# Side-chain swaps in a nanobody against a DUF721 protein

The target is a DUF721 domain-containing protein from Burkholderiales.

Target sequence: MASAPRRPGAPPLPSSTLAIGQALAGSEPLALLARRMRESQDRLAAITPLLPPAMRSSVRAGPIDDTGWSLLASSNAVAAKLRQMLPALEAHLRTRGWDGPPLRVKLLGPG

Starting nanobody, numbered sequentially along the chain: QVQLQESGGGLVQAGGSLRLSCAASGNIFSLPLMGWYRQAPGKEREFVAAITWDGETAYADSVKGRFTISRDNAKNTVYLQMNSLKPEDTAVYYCASIDPNYWGQGTQVTVSS

Predicted complex (target, then binder):
């Protein structure tokens, strides 16, 4: 059990996947968004071992759509390095059974 | 470790607008899915809006077209712009990170007729 929902402002139970499941249960738009985000993050996790350790905190999973999957880079230097690595990253994803849309690199903007 | 602080709540007349802010301590870049929930007296907490770190959004049907969620990663802040407010929007509004799960303390929004 659970949170104490009748105390406004009280924090929910720490790090509870039950709390997240309850939060998603009544909202199909949120559930769809969370599913797409989680799929993107799973794919990022699959390629993370290929990334230099120092670069890993500078790369985030971006949107997956019909036209591609975007990796988000925190700087132009990280973006340039990722672009050089794309053929290797795509090849690795294919060996893991990924047959999704092309991989792209975008800069994560300030807002 | 991440703390979320809401601001911008208050009293507003029906039809008015209000902008809520949620400042995160630490690196908001580590919070891929942020959102707003609300809880009116005697009701369960309900989803309002969510945004990913790259700007994809989702909204509850009851607020679509009136509310806009946004984020400014440089300022570690998420916003909820609330337009065309109705008395039914009266609630405590909570900023949340959905996964991982963190909650703010809440800010009261009261819409008078």
């Amino acid at each position: 059990m659970a949170s104490a929902p009748r105390r406004p402002g009280a924090p929910p139970l720490p790090s509870s996947t039950l709390a997240i499941g309850q939060a998603l249960a009544g909202s199909e738009p949120l559930a769809l968004l969370a599913r797409r985000m989680r799929e993107s993050q799973d794919r990022l996790a699959a390629i993370t071992p290929l990334l230099p350790p120092a670069m890993r905190s500078s790369v985030r999973a971006g949107p997956i759509d019909d036209t591609g999957w975007s990796l988000l880079a925190s700087s132009n230097a990280v973006a340039a390095k990722l672009r050089q690595m794309l053929p290797a990253l795509e090849a690795h994803l294919r060996t893991r059974g990924w047959d999704g849309p092309p991989l792209r690199v975008k800069l994560l903007g300030p807002g | 470790q991440v703390q979320l602080q809401e601001s911008g709540g208050g009293l507003v007349q029906a039809g008015g607008s209000l902008r809520l802010s949620c400042a995160a301590s630490g690196n908001i870049f580590s919070l891929p899915l942020m959102g707003w929930y609300r809880q009116a007296p005697g009701k369960e907490r309900e989803f309002v809006a969510a945004i990913t770190w790259d700007g994809e959004t989702a909204y509850a049907d009851s607020v679509k077209g009136r509310f806009t969620i946004s984020r400014d990663n440089a300022k570690n802040t998420v916003y909820l712009q609330m337009n065309s407010l109705k008395p039914e929007d009266t609630a405590v509004y909570y900023c949340a990170s959905i996964d991982p799960n963190y909650w703010g303390q809440g800010t009261q929004v009261t819409v008078s007729s």

All structures and changes in binding described here come from computation, not measurement.

## 1. Phe29Tyr + Leu33Tyr + Asp99Phe

What do two tyrosines in CDR1 and a phenylalanine in CDR3 do?

Prediction: The mutant binds far more weakly than the starting design, which remains the incumbent. No reliable binding arrangement emerges. Originally, binder Leu33 rests against target Leu33, Ala34 and Met37, and binder Asp99 forms a salt bridge with target Arg38. A ring may crowd the first site, and phenylalanine cannot replace the charge at the second.

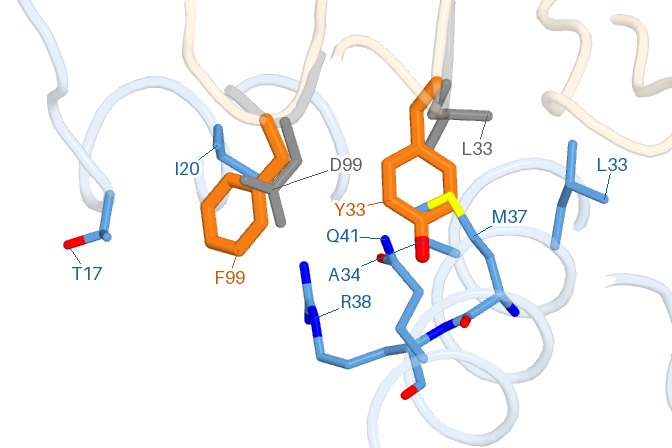
Leu33Tyr and Asp99Phe laid onto the earlier pose near target Leu33, Met37 and Arg38, with old side chains gray, new ones orange and target residues blue. Each close-up shows one of several predicted models, with close polar atoms joined by dashes; the discussion ignores those that don't recur across predictions.

## 2. Phe29Ile + Tyr59His

Does CDR1 need its ring at position 29, or CDR2 its tyrosine at 59?

Prediction: Binding is about the same, and the incumbent stays. Binder Phe29 contacts target Arg60 and Leu108, with a backbone hydrogen bond to the arginine; isoleucine keeps only Leu108. Histidine, like tyrosine, merely grazes target Pro29. The nanobody shifts, and its Trp53 reaches target Leu108, perhaps offsetting the losses.

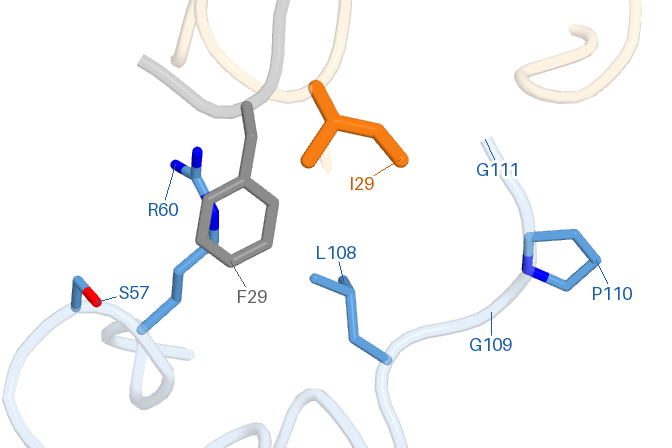
Phe29Ile near target Arg60 and Leu108.

## 3. Phe29Val + Ala50Phe + Ile98Arg

How does one swap in each CDR fare?

Prediction: This mutant is expected to be a much weaker binder and is dropped. Its placement is uncertain, leaving only the old contacts as clues. Binder Ile98 lies against target Leu30, a greasy partner for a charged arginine. Binder Ala50 already skims target Leu30 and Leu33, so a ring may not fit.

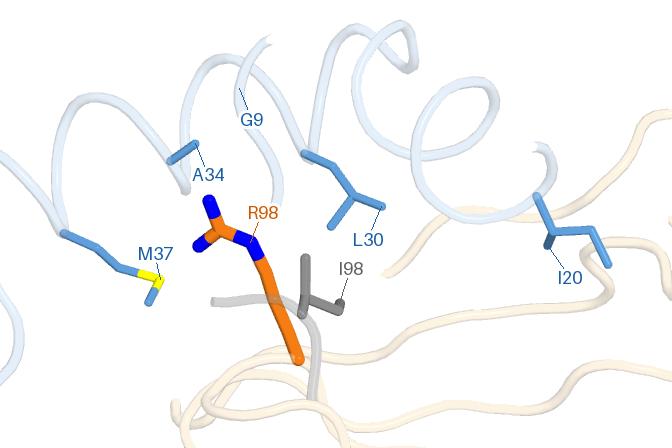
Ile98Arg near target Ile20, Leu30 and Ala34.

## 4. Leu33Phe + Thr52Ser + Tyr59Phe

Are chemically conservative swaps in CDR1 and CDR2 interchangeable with the originals?

Prediction: Together they weaken binding greatly, so the incumbent holds. The model cannot place the mutant with confidence. Binder Leu33 and Thr52 both lean on target Leu33; enlarging one and trimming the other may spoil their shared fit, even though phenylalanine is still hydrophobic.

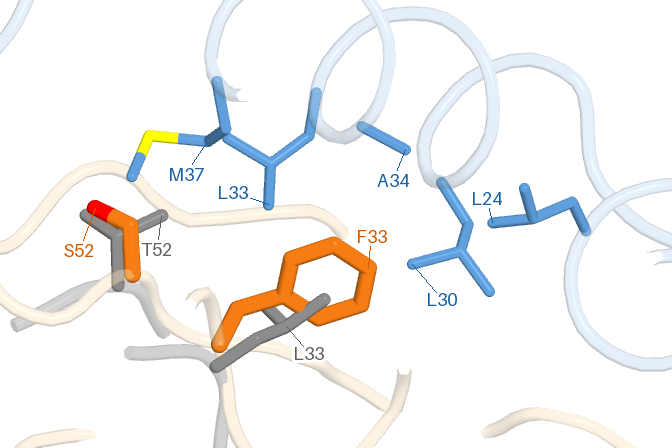
Leu33Phe and Thr52Ser near target Leu30, Leu33 and Met37.

## 5. Ala50Gly + Glu56Leu + Ala58Gly

What follows when CDR2 gains two glycines and loses a charge?

Prediction: The mutant binds worse and is set aside. It has no dependable pose. In the incumbent, binder Glu56 pairs with target Arg36, and binder Ala58 sits against target Pro29 and Leu33. Leucine cannot make that salt bridge, while glycines remove methyl groups and loosen the backbone. Either could contribute.

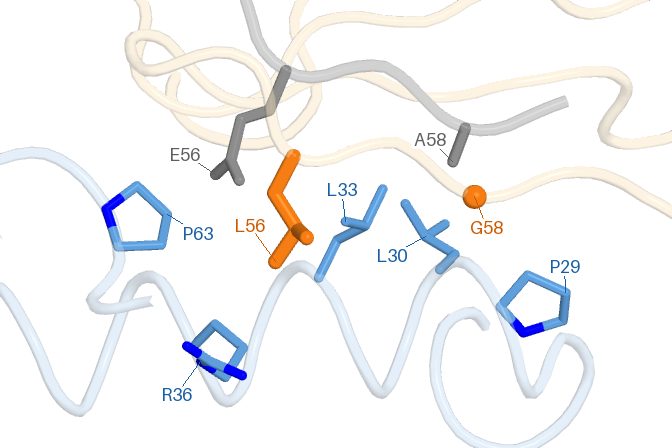
Glu56Leu and Ala58Gly near target Pro29, Leu33 and Arg36.

## 6. Pro32Tyr + Leu33Pro

What if CDR1's proline moves along one place, with tyrosine taking its seat?

Prediction: The mutant is far inferior by the score and is not kept. Where it sits is unresolved. Binder Pro32 and Leu33 normally cover a target helix from Leu33 to Gln41. Relocating the proline could reshape the loop while removing leucine's reach.

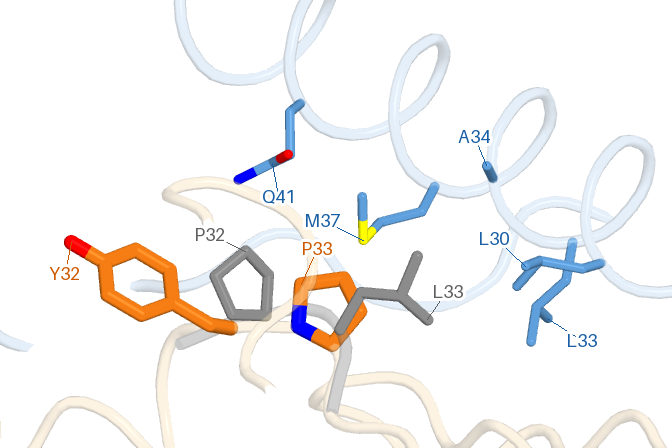
Leu33Pro and Pro32Tyr laid onto the earlier pose near target Leu33, Met37 and Gln41.

## 7. Asp54Tyr + Thr57Val + Asp99Asn

What happens when CDR2 and CDR3 each give up an aspartate, and threonine becomes valine?

Prediction: The mutant binds more tightly and becomes the incumbent. Binder Tyr54 retains aspartate's contacts with target Gly62, Pro63 and Leu72 and adds Ala61. A flat ring plausibly suits this uncharged strand better than a carboxylate. Binder Val57 hardly meets the target, and Asn99 stays on target Ile20 without the bridge to Arg38, which is evidently dispensable here. No swap is tested alone, so credit remains shared.

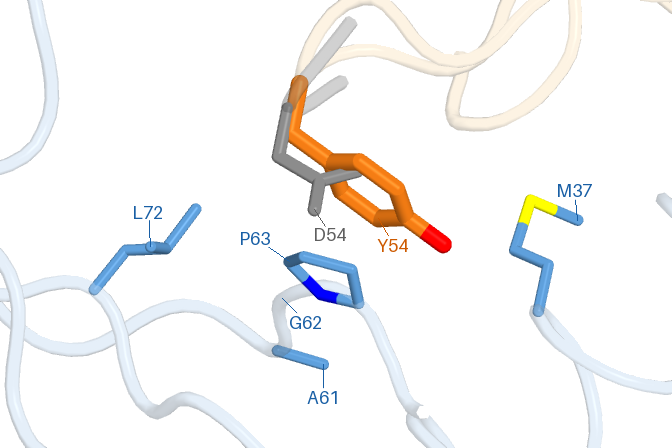
Asp54Tyr near target Ala61, Gly62, Pro63 and Leu72.

## 8. Leu33Arg + Trp53Leu + Asn99Tyr

How do a charge in CDR1, a smaller residue in CDR2 and a ring in CDR3 combine?

Prediction: Binding is much weaker, and the incumbent is unchanged. No convincing complex forms in the model. Arginine brings charge to the hydrophobic patch around target Leu33 and Met37, while leucine lacks the broad face that binder Trp53 lays against target Arg60.

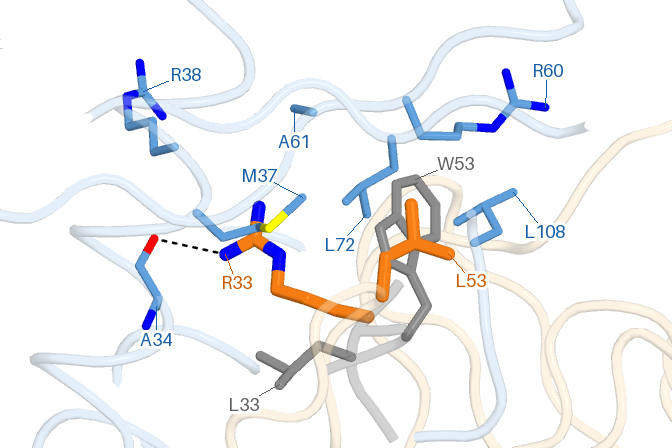
Leu33Arg and Trp53Leu near target Met37, Arg60 and Leu108.

## 9. Leu33Lys + Ile98Gly + Asn101Val

What about lysine in CDR1, with glycine and valine in CDR3?

Prediction: This combination binds far worse and is discarded. Again the pose is uncertain. Binder Leu33 and Ile98 both cover hydrophobic residues on the same target helix, so charging one and deleting the other's side chain probably undermines that packing. Binder Asn101 had little contact to lose.

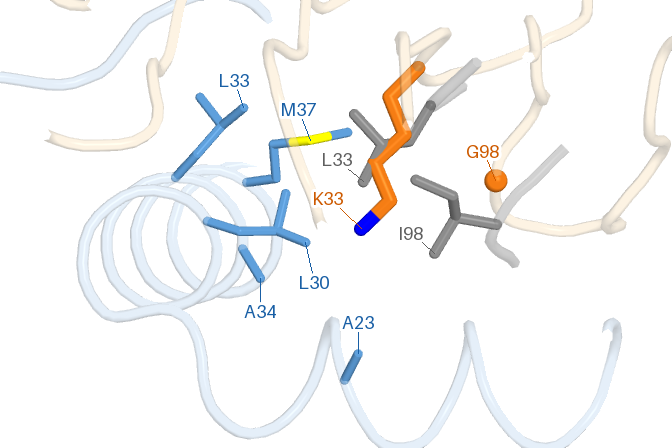
Leu33Lys and Ile98Gly near target Leu30, Leu33 and Met37.

## 10. Val57Leu + Ala58Val + Asn101Tyr

Do three larger side chains across CDR2 and CDR3 change anything?

Prediction: The mutant is roughly level by the score, so the incumbent remains. The pose moves, binder Val58 adds target Leu30, and binder Tyr101 settles against target Leu18, Ile20 and Ala23. Binder Leu57 makes no lasting contact. The added packing brings no predicted gain, and the contacts do not show why.

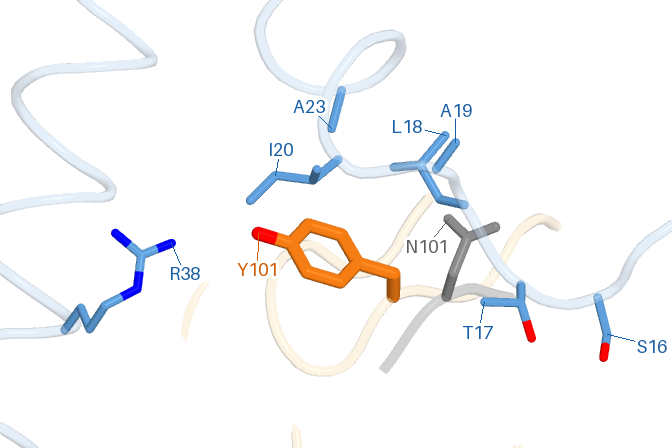
Asn101Tyr near target Leu18, Ile20 and Ala23.

## 11. Pro32Ser + Trp53Phe + Val57Pro

What if CDR1 loses its proline while CDR2 gains one and takes a smaller ring?

Prediction: Binding is essentially unchanged, and the swaps are not adopted. Binder Ser32 still touches target Met37 and trades packing on Gln41 for a hydrogen bond. Binder Phe53 keeps target Arg60 and reaches Leu72 and Leu108, suggesting that a smaller aromatic can serve. Binder Pro57 remains peripheral.

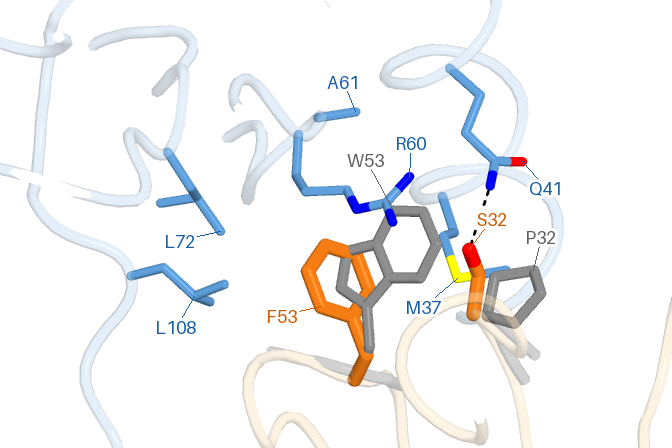
Trp53Phe and Pro32Ser near target Met37, Gln41, Arg60 and Leu108.

## 12. Phe29Arg + Pro32Leu + Pro100Thr

What comes of replacing prolines in CDR1 and CDR3 and adding an arginine?

Prediction: These swaps strengthen binding, making this mutant the incumbent. Binder Phe29 had been only brushing target Arg60; Arg29 packs against it and makes a backbone hydrogen bond, despite the like charges. Binder Leu32 keeps target Met37 and Gln41, and may fit them more snugly than proline. Binder position 100 has no steady contact either way. The individual contributions cannot be separated.

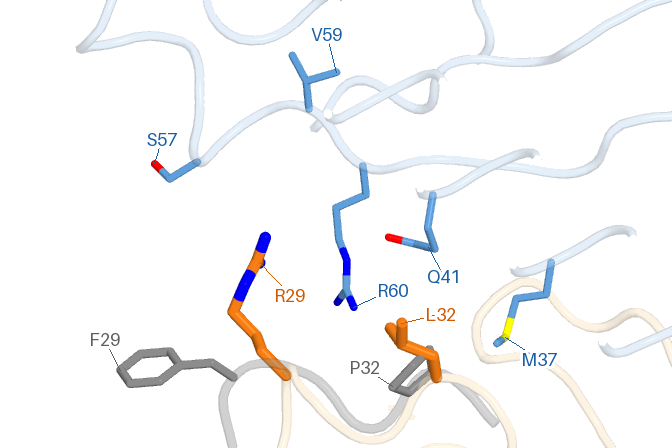
Pro32Leu and Phe29Arg near target Met37, Gln41 and Arg60.

## 13. Leu33Tyr + Thr52Trp + Tyr54Val

What if positions 33 and 52 take rings while 54 surrenders its own?

Prediction: A much weaker binder is expected, and the incumbent stands. The model finds no trustworthy placement. Binder Leu33 and Thr52 both press on target Leu33 and Met37, where two large rings probably compete for room. Valine also offers less surface to the target's Ala61–Pro63 strand.

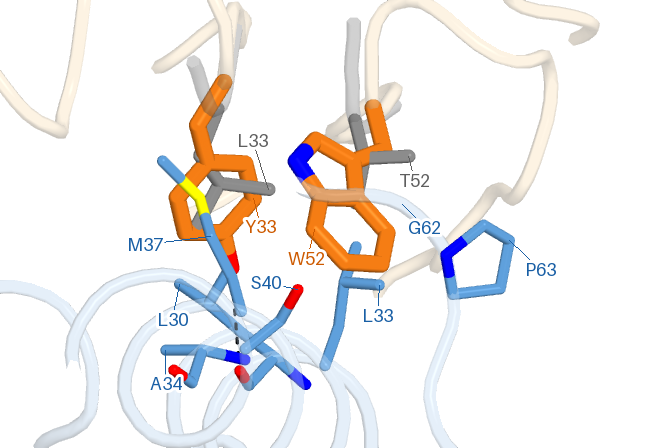
Leu33Tyr and Thr52Trp near target Leu33, Ala34 and Met37.

## 14. Trp53Phe + Val57Pro + Asn101Asp

How do two familiar CDR2 swaps behave alongside an aspartate in CDR3?

Prediction: The mutant binds about as tightly as the incumbent, which is retained. Binder Phe53 meets the same target residues as tryptophan: Arg60, Leu72 and Leu108. Binder Pro57 stays marginal, and Asp101 picks up target Leu13. Once again, phenylalanine seems an adequate substitute at 53.

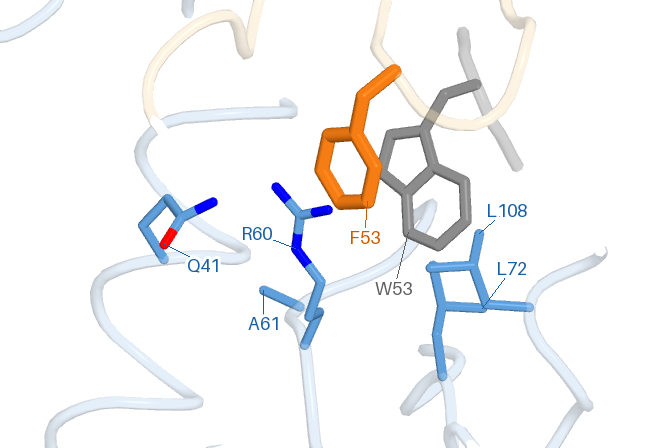
Trp53Phe near target Arg60, Leu72 and Leu108.

## 15. Leu32Phe + Thr52Ser + Asn99Pro

What results from growing CDR1, trimming CDR2 and stiffening CDR3?

Prediction: The mutant binds much more weakly and goes no further. Binder Phe32 loses target Gln41, and binder Ser52 loses target Leu33, leaving both on Met37 alone. Binder Pro99 gains target Ile20. Thinner coverage of the helix is a plausible cause, though proline could also distort CDR3.

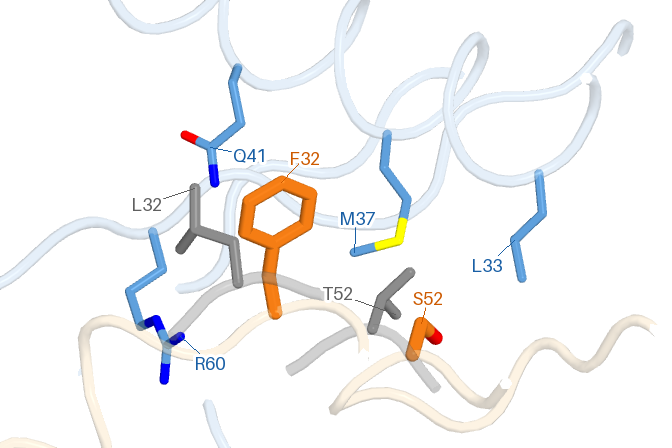
Leu32Phe and Thr52Ser near target Leu33, Met37 and Gln41.

## 16. Leu33Phe + Tyr54Phe + Ile98Gln

How do phenylalanines in CDR1 and CDR2 fare with glutamine in CDR3?

Prediction: They weaken binding sharply, and the incumbent stays. The nanobody shifts, with its Phe33 abandoning target Leu33 and Ala34 and touching Ile20 and Met37. Binder Phe54 preserves tyrosine's contacts, and Gln98 only skims the target. Suspicion therefore falls mainly on position 33, without proof.

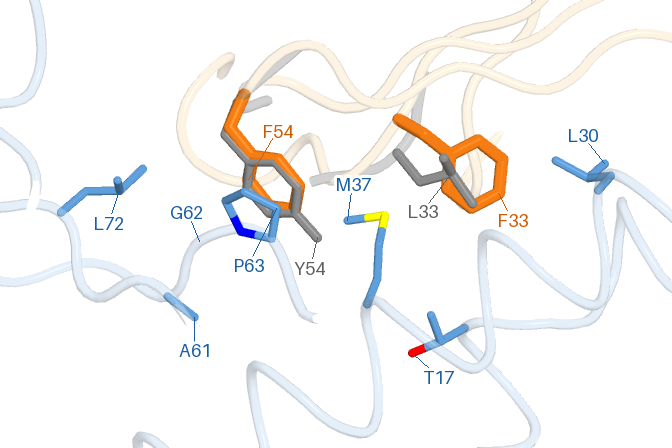
Tyr54Phe and Leu33Phe near target Met37, Ala61, Gly62 and Pro63.

## 17. Ile28Thr + Thr52Leu

What if CDR1 gains a threonine and CDR2 trades one for leucine?

Prediction: The mutant binds better and takes over as incumbent. Binder position 28 has no stable contact before or after. Binder Leu52 keeps target Leu33 and Met37, offering them a larger, wholly nonpolar surface. Nearby, binder Trp53 leaves target Arg60 to pack against Met37, Gln41 and Ala61, while binder Leu33 lets go of Met37. Leu52 is the likelier contributor, although it is not isolated.

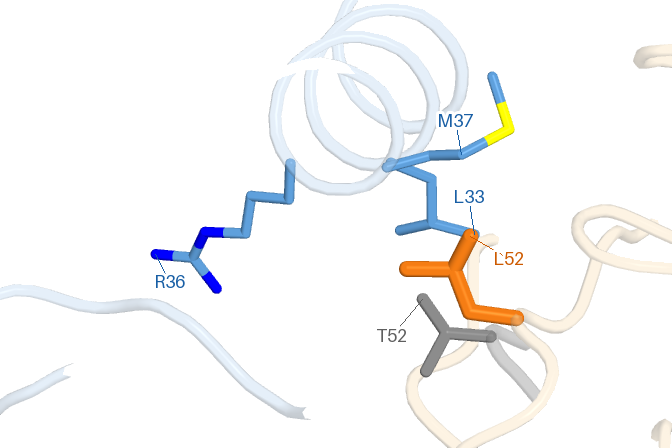
Thr52Leu near target Leu33, Arg36 and Met37.

## 18. Arg29Trp + Leu32Tyr + Trp53Met

What happens when CDR1 gains two rings and CDR2 loses one?

Prediction: The mutant is far inferior by the score and is rejected. The pose changes. Binder Trp29 loses the backbone hydrogen bond to target Arg60. Binder Tyr32 spreads onto target Arg60 and Ala61, while Met53 ends up on Arg60 and Leu108, without tryptophan's hydrogen bond to the Ala61 backbone. The new packing apparently cannot repay those losses.

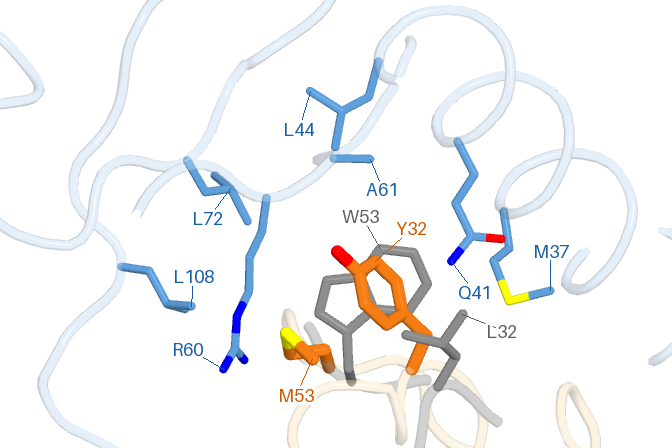
Trp53Met and Leu32Tyr near target Met37, Gln41, Arg60 and Ala61.

## What the target wants

The best design is mutant 17, predicted to bind far more tightly than the start, with a confidently modelled interface. It carries Ile28Thr + Phe29Arg + Pro32Leu + Thr52Leu + Asp54Tyr + Thr57Val + Asp99Asn + Pro100Thr.

Final sequence: QVQLQESGGGLVQAGGSLRLSCAASGNTRSLLLMGWYRQAPGKEREFVAAILWYGEVAYADSVKGRFTISRDNAKNTVYLQMNSLKPEDTAVYYCASINTNYWGQGTQVTVSS

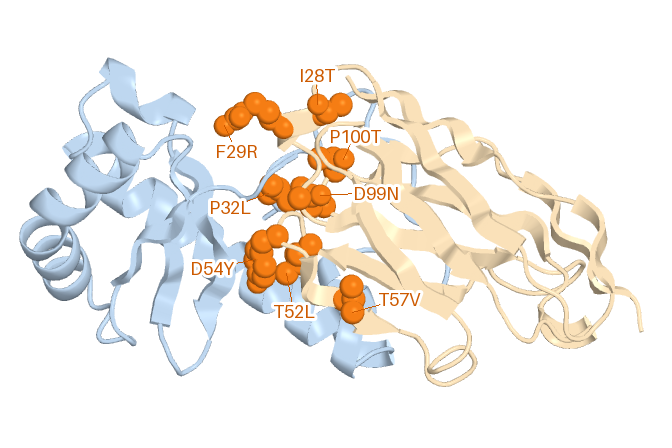
The whole final complex, with the target pale blue, the binder pale orange and side chains that differ from the start as orange spheres.

The predictions favor medium-sized aliphatic side chains against the target helix bearing Leu33 and Met37, supplied by leucines at binder positions 32, 33 and 52. Binder Phe47 and Ala58 extend that cover to target Leu30 and Pro29, and Glu56 pairs with target Arg36. Along the target's Arg60–Pro63 strand, they favor Arg29 with its backbone hydrogen bond, tryptophan or phenylalanine at 53, and tyrosine at 54.

Because swaps always come in groups, the cautions are inferences. Every mutant replacing binder Leu33 is predicted to bind far worse, whether with a ring, a positive charge or proline. The predictions also argue against rings at 32, serine or tryptophan at 52, nonaromatic residues at 53, replacing Ile98, and aromatics or proline at 99.